Designing a minibinder against an LLM class flavin-dependent oxidoreductase

The target is a flavin-dependent oxidoreductase of the luciferase-like monooxygenase (LLM) class from Actinomycetota, possibly a single domain of it.

Target sequence: MAEAVEILRKLLDGEEVSFAGEHYRLPRVQTMRSRQDRVPLLVGVNGRQALAHAAGHADIIGFTMLGRTLEDGQRHEVRWQPDRLDATIAYFRQQAGNRWPRLELNALVQAVVVSNDRREAAQDAAARVPALRVDDALVTPFLALGTHDQIAEHLLACREQWGISYFSVRDIAEFAPVIERLRRVDAQL

The binder is a 91-residue miniprotein, which starts as: GRRAERRGRALVPAARSLLEHFPPDAQLVVAGADDDLVIVAVDPGLTALDDGIRIAPISPDAPDALVYDVDADDPEEPLPVEEAFPRFRLP

The site is broad. The binder's first helix lies against target Leu8, Leu11 and the loop around Tyr24, while its strands pair with target strands at Leu42 and Phe167. Every structure and binding outcome here comes from prediction, and nothing has been measured. Each mutant is made from, and compared with, the best design so far, called the parent.

Mutant 1. Q: What happens when binder alanine 56 is changed to valine? A: Predicted affinity decreases. In the parent, Ala56 rests against target Tyr166 and forms backbone hydrogen bonds with target Phe167 and Val169. A branched side chain may crowd this strand pairing, but the mutant cannot be placed reliably on the target. The edit is dropped.

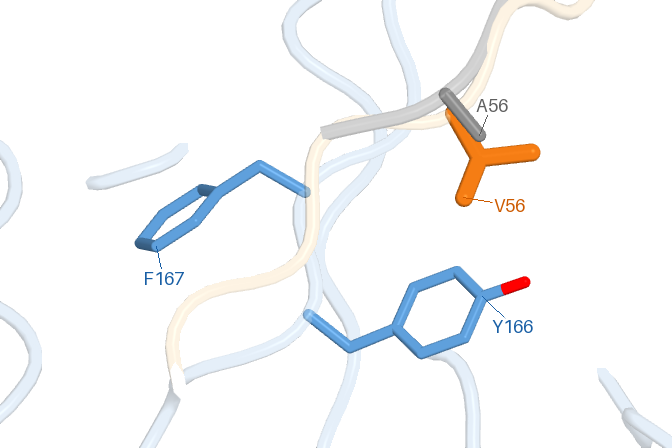
Alanine 56 to valine beside target Tyr166 and Phe167, with the old side chain gray, the new one orange and target residues blue. Throughout, dashed lines are the polar contacts of just the one model drawn; the text counts only contacts that most of the models share.

Mutant 2. Q: What does binder alanine 26 to aspartate do? A: It is predicted to impair binding. Ala26 sits in a loop that grazes target Val39 and Pro40. A charge may be unwelcome near these nonpolar residues, though the mutant's binding position is too uncertain to tell. The parent stays.

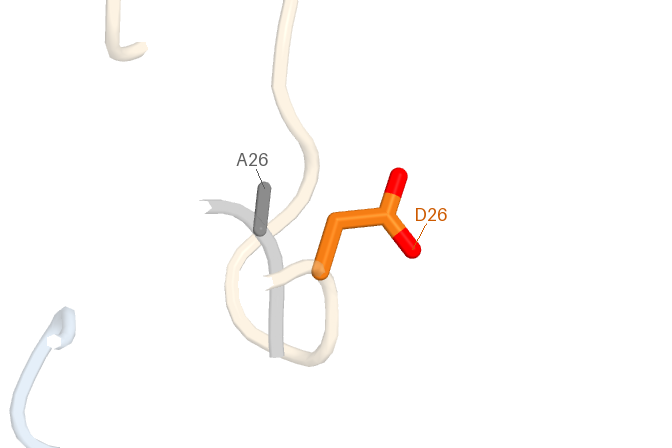
Alanine 26 to aspartate, with no target residue close enough to draw.

Mutant 3. Q: How does the binder fare with arginine 16 to isoleucine plus proline 57 to phenylalanine? A: Predicted binding is reduced. Helical Arg16 only brushes target Gln30, while Pro57, in a strand, lies against target Ile172. The mutant has no dependable bound structure, and neither edit can be blamed alone. Both are dropped.

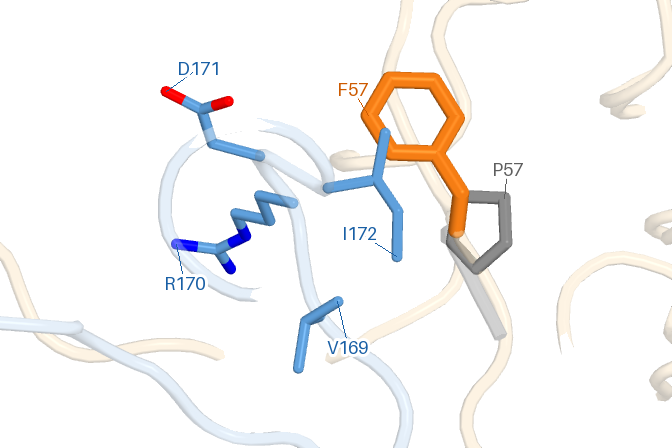
Proline 57 to phenylalanine, with target Val169, Arg170, Asp171 and Ile172.

Mutant 4. Q: What follows from binder proline 86 to leucine? A: Predicted affinity increases. Pro86, in the binder's last strand, has no stable contact with the target. Leu86 forms backbone hydrogen bonding with target Val169 and nestles against target Ile172 and Phe175. Leucine supplies a backbone NH that proline lacks and a larger nonpolar side chain, which probably helps this strand pair with the target. The binder shifts, and its Arg54 loses a salt bridge to target Glu104. This mutant becomes the parent.

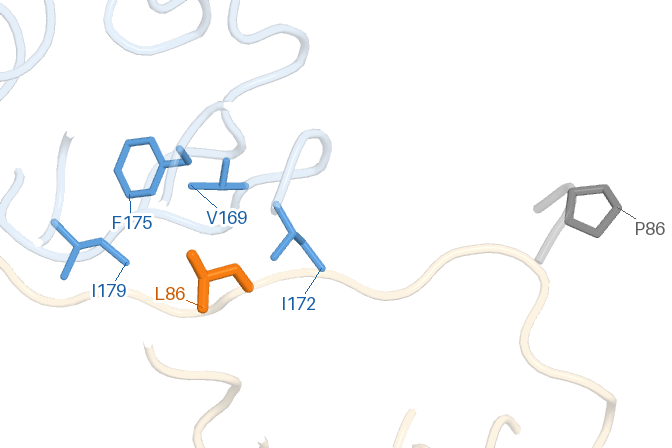
Proline 86 to leucine, with target Val169, Ile172, Phe175 and Ile179.

Mutant 5. Q: What is the effect of binder aspartate 35 to phenylalanine? A: Predicted affinity decreases sharply. Asp35 is a loop residue with only a glancing contact to target His23, and the mutant finds no reliable placement. So small a contact does not explain the loss; aspartate may help shape the binder's own turn. The edit is discarded.

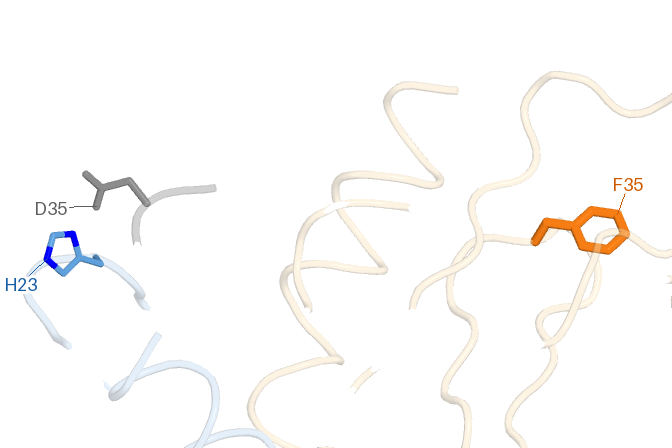
Aspartate 35 to phenylalanine near target His23.

Mutant 6. Q: What about binder phenylalanine 88 to serine? A: Predicted binding is greatly reduced. In the parent, Phe88 pairs its backbone with target Phe167 and sets its ring against target Phe175, Ile179 and Leu182. Small, polar serine probably cannot cover that hydrophobic surface, and no trustworthy complex emerges. Phe88 stays.

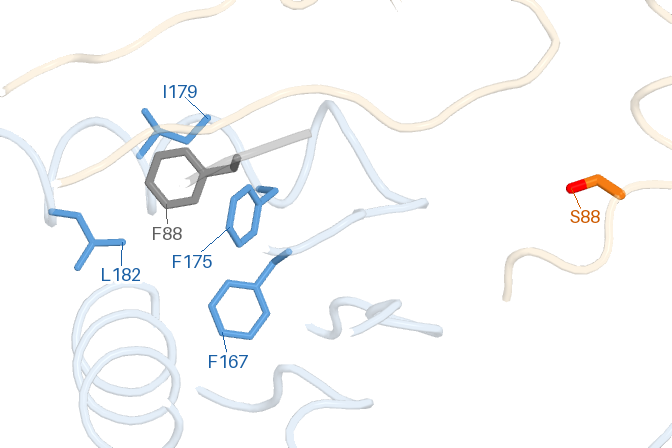
Phenylalanine 88 to serine, with target Phe167, Phe175, Ile179 and Leu182.

Mutant 7. Q: How does binder arginine 9 to asparagine turn out? A: It is predicted to impair binding severely. Arg9, in the first helix, hardly reaches target Leu26, so its contacts offer little explanation. Asparagine is a poorer helix former and may weaken the helix, but the mutant's placement is uncertain. The parent is unchanged.

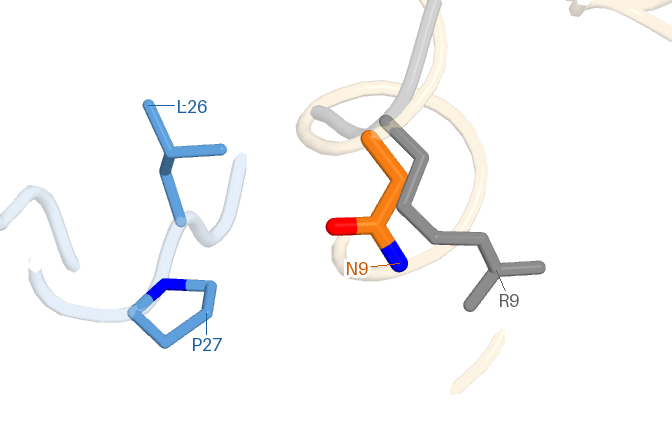
Arginine 9 to asparagine near target Leu26 and Pro27.

Mutant 8. Q: What happens with binder leucine 86 to alanine? A: Predicted affinity decreases. The backbone pairing with target Val169 and the packing against target Ile172 and Phe175 disappear, and the binder shifts. Alanine has a backbone NH yet, like proline, makes no lasting contact here. This suggests that leucine's nonpolar bulk is needed to hold the strand in place. Leu86 is retained.

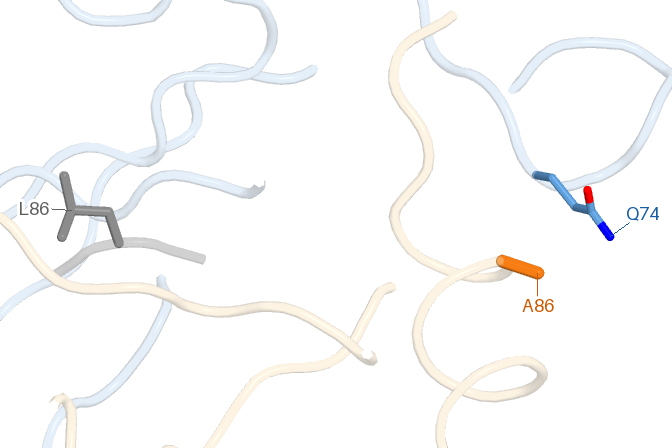
Leucine 86 to alanine, with target Gln74.

Mutant 9. Q: What comes of binder aspartate 34 to glycine together with valine 70 to alanine? A: Predicted binding is much reduced. Asp34, at the end of a strand, skims target Ala50, and glycine loses that touch. Val70, in a loop, presses against target Tyr24, which the shorter alanine scarcely reaches. Lost packing or a more flexible backbone could be responsible, but the edits are not tested apart. Neither is kept.

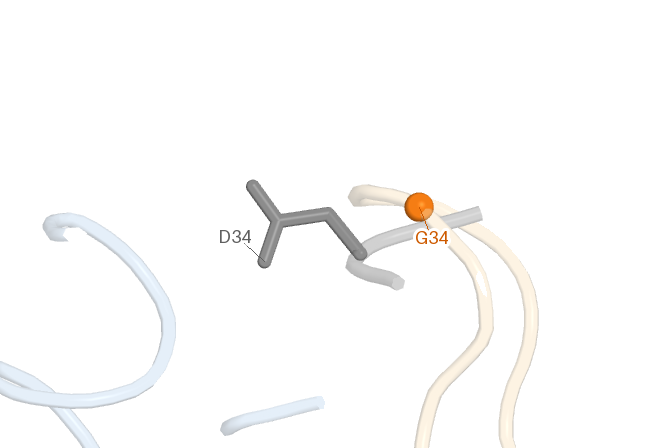
Aspartate 34 to glycine, with no target residue within drawing range.

Mutant 10. Q: What does binder proline 13 to alanine do? A: Predicted affinity increases markedly. Neither residue makes a stable target contact, and the only contact change is a lost hydrogen bond between binder Pro23's backbone and target Arg35, so contacts do not account for the gain. Proline disrupts helical hydrogen bonding, whereas alanine favors helices. The edit may therefore steady the first helix, which presents binder Leu11, Val12 and Ala15 to the target. This mutant is the new parent.

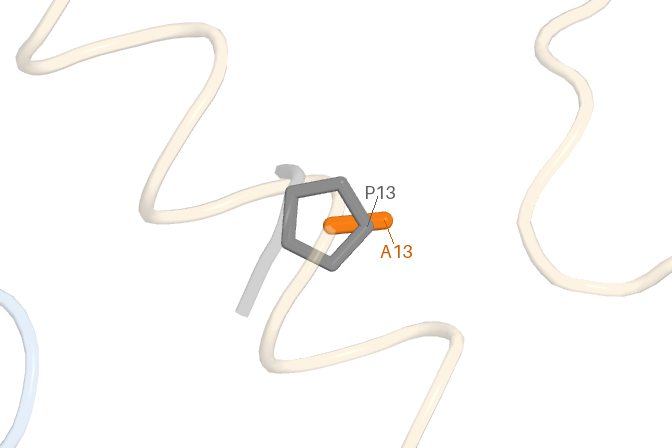
Proline 13 to alanine, with no target residue near enough to show.

Mutant 11. Q: What results from binder alanine 4 to isoleucine with glycine 32 to isoleucine? A: The pair is predicted to impair binding. Helical Ile4 keeps alanine's packing on target Tyr24 and backbone pairing with target Arg25, and adds packing on target His23 and Arg25. In the first strand, Ile32 leans on target Met1, which glycine only brushes. However, binder Val12 loses target Val29 and binder Ala48 loses target Ile179. The added bulk may disturb the wider fit, though which edit matters is unresolved. Both are dropped.

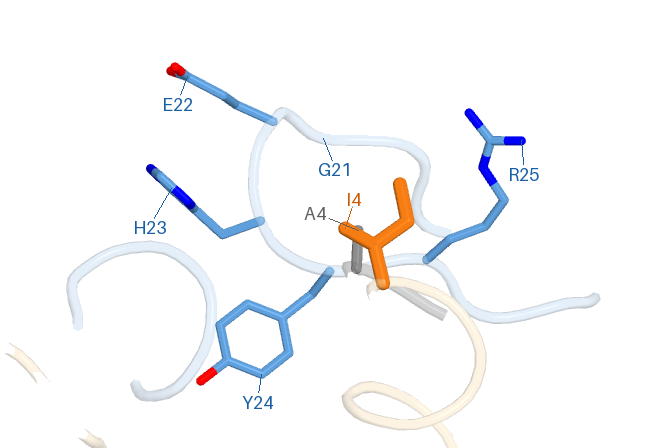
Alanine 4 to isoleucine beside target His23, Tyr24 and Arg25.

Mutant 12. Q: How does binder phenylalanine 85 to leucine fare? A: Predicted binding is reduced. Phe85, in the last strand, lies against target Leu108 and Arg170, whereas Leu85 holds no consistent contact. The binder shifts, and its Ala48 and Leu49 lose backbone hydrogen bonds to target Arg183. A flat aromatic ring probably suits the arginine surface better than a shorter, branched chain. Phe85 stays.

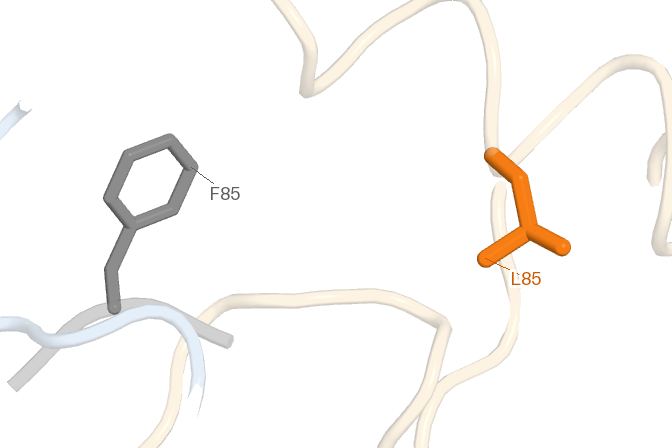
Phenylalanine 85 to leucine, with no target residue close enough to draw.

Mutant 13. Q: What about binder phenylalanine 22 to glutamate combined with aspartate 43 to glutamate? A: Predicted binding is improved. Phe22, in a loop, only grazes target Arg35. Glu22 forms a salt bridge with that arginine and hydrogen bonds to target Ser34 and the backbone of target Arg35 and Gln36. An acidic group suits this polar, positively charged loop. Position 43, in a strand, has no stable target contact with either residue. The contacts point toward Glu22, but no mutant separates the edits. Both pass into the new parent.

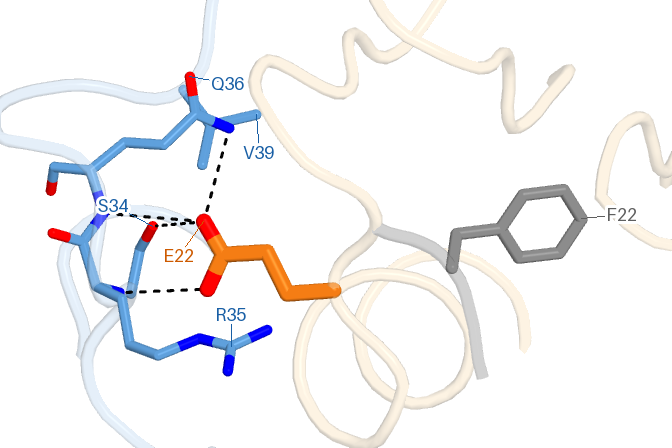
Phenylalanine 22 to glutamate, with target Ser34, Arg35, Gln36 and Val39.

Mutant 14. Q: What is the effect of binder glutamate 83 to glutamine? A: Predicted affinity decreases. Loop residue Glu83 lies along target Arg170 and forms a salt bridge with it. Gln83 instead hydrogen bonds to that arginine's backbone. Since the two side chains are similar in size, the lost charge is the likely cause. Glu83 is retained.

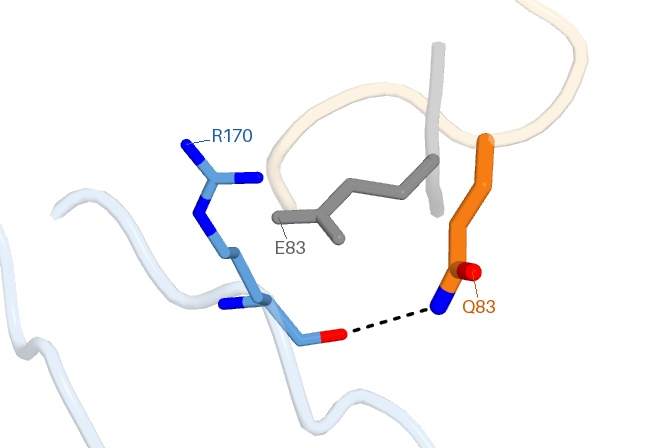
Glutamate 83 to glutamine beside target Arg170.

Mutant 15. Q: What follows from binder aspartate 36 to glycine? A: This edit is predicted to impair binding. Asp36 just reaches target His23, and glycine gives up that contact. Farther away, binder Ala26 loses its backbone hydrogen bond to target Gln36, and binder Leu28 loses its packing on target Leu41. Glycine may loosen the loop and its neighboring strands. The parent stays.

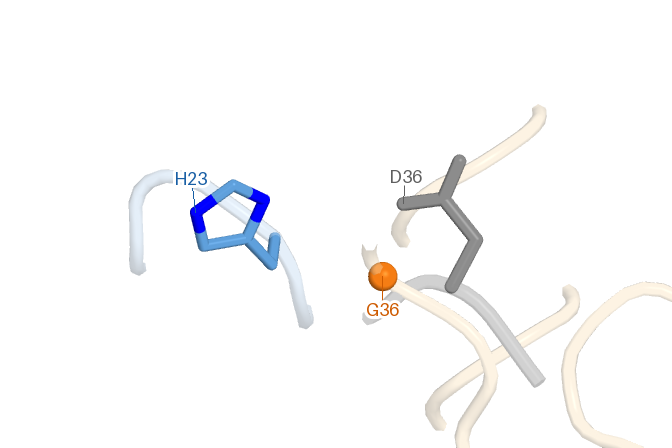
Aspartate 36 to glycine near target His23.

Mutant 16. Q: What happens with binder phenylalanine 88 to methionine? A: Predicted affinity decreases steeply. In this parent, Phe88 sits among target Leu155, Phe167, Val169, Phe175 and Ile179 and pairs its backbone with target Phe167. Met88 loses these contacts, merely brushing target Arg170 as the binder shifts. Taken with the serine mutant, this suggests that the pocket favors a large, rigid ring, and that being nonpolar is not enough. The edit is dropped.

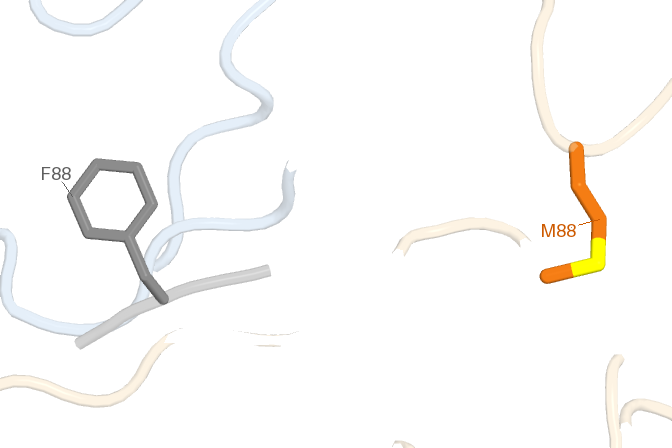
Phenylalanine 88 to methionine, with no target residue within drawing range.

Mutant 17. Q: What does binder aspartate 35 to phenylalanine do in the present parent? A: Predicted binding is again greatly reduced. Asp35 now grazes target Met1, and Phe35 makes only faint contact with target Met1 and Tyr24. Binder Val38 loses target Met1, and binder Val40 loses target Leu8. The ring finds little to bury itself against and, as in mutant 5, may distort the turn. Asp35 stays.

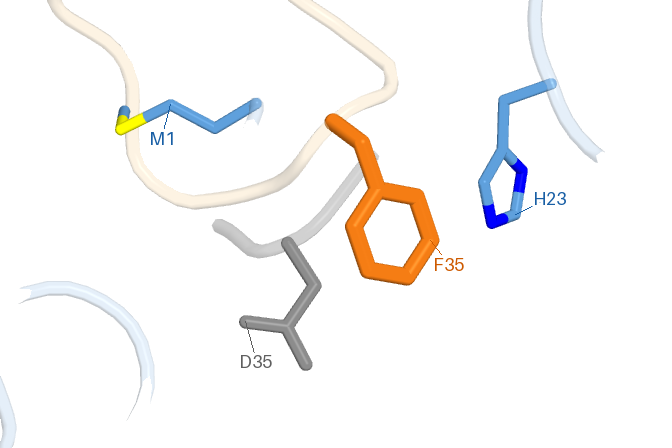
Aspartate 35 to phenylalanine, with target Met1 and His23.

The best design overall is mutant 13, which carries proline 86 to leucine, proline 13 to alanine, phenylalanine 22 to glutamate and aspartate 43 to glutamate. Its predicted binding is greatly improved over the start, and its interface is modelled with confidence.

Final sequence: GRRAERRGRALVAAARSLLEHEPPDAQLVVAGADDDLVIVAVEPGLTALDDGIRIAPISPDAPDALVYDVDADDPEEPLPVEEAFLRFRLP

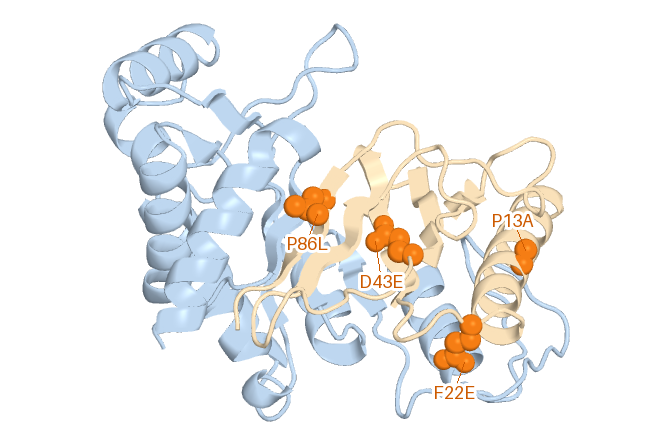
The whole final complex, with the target pale blue, the binder pale orange and side chains that differ from the start as orange spheres.

The predictions favor a binder that pairs strands with the target at both ends of the site. Binder Leu28 and Val30 pair around target Leu42, while the last strand runs along target Ser165 to Val169. That strand does best with leucine at 86 against target Ile172 and Ile179, an aromatic ring at 88 in the pocket around target Phe175, and another at 85 against target Arg170. Acidic side chains suit position 83, facing target Arg170, and probably position 22, facing target Arg35. The first helix offers nonpolar Leu11, Val12 and Leu19 to the target, with alanine at 13 and arginine at 9 favored behind them. The predictions argue against proline at 13 or 86, smaller or more flexible replacements at 85, 86 and 88, a charge at 26, and phenylalanine at 35 or glycine at 36, even though that loop hardly meets the target.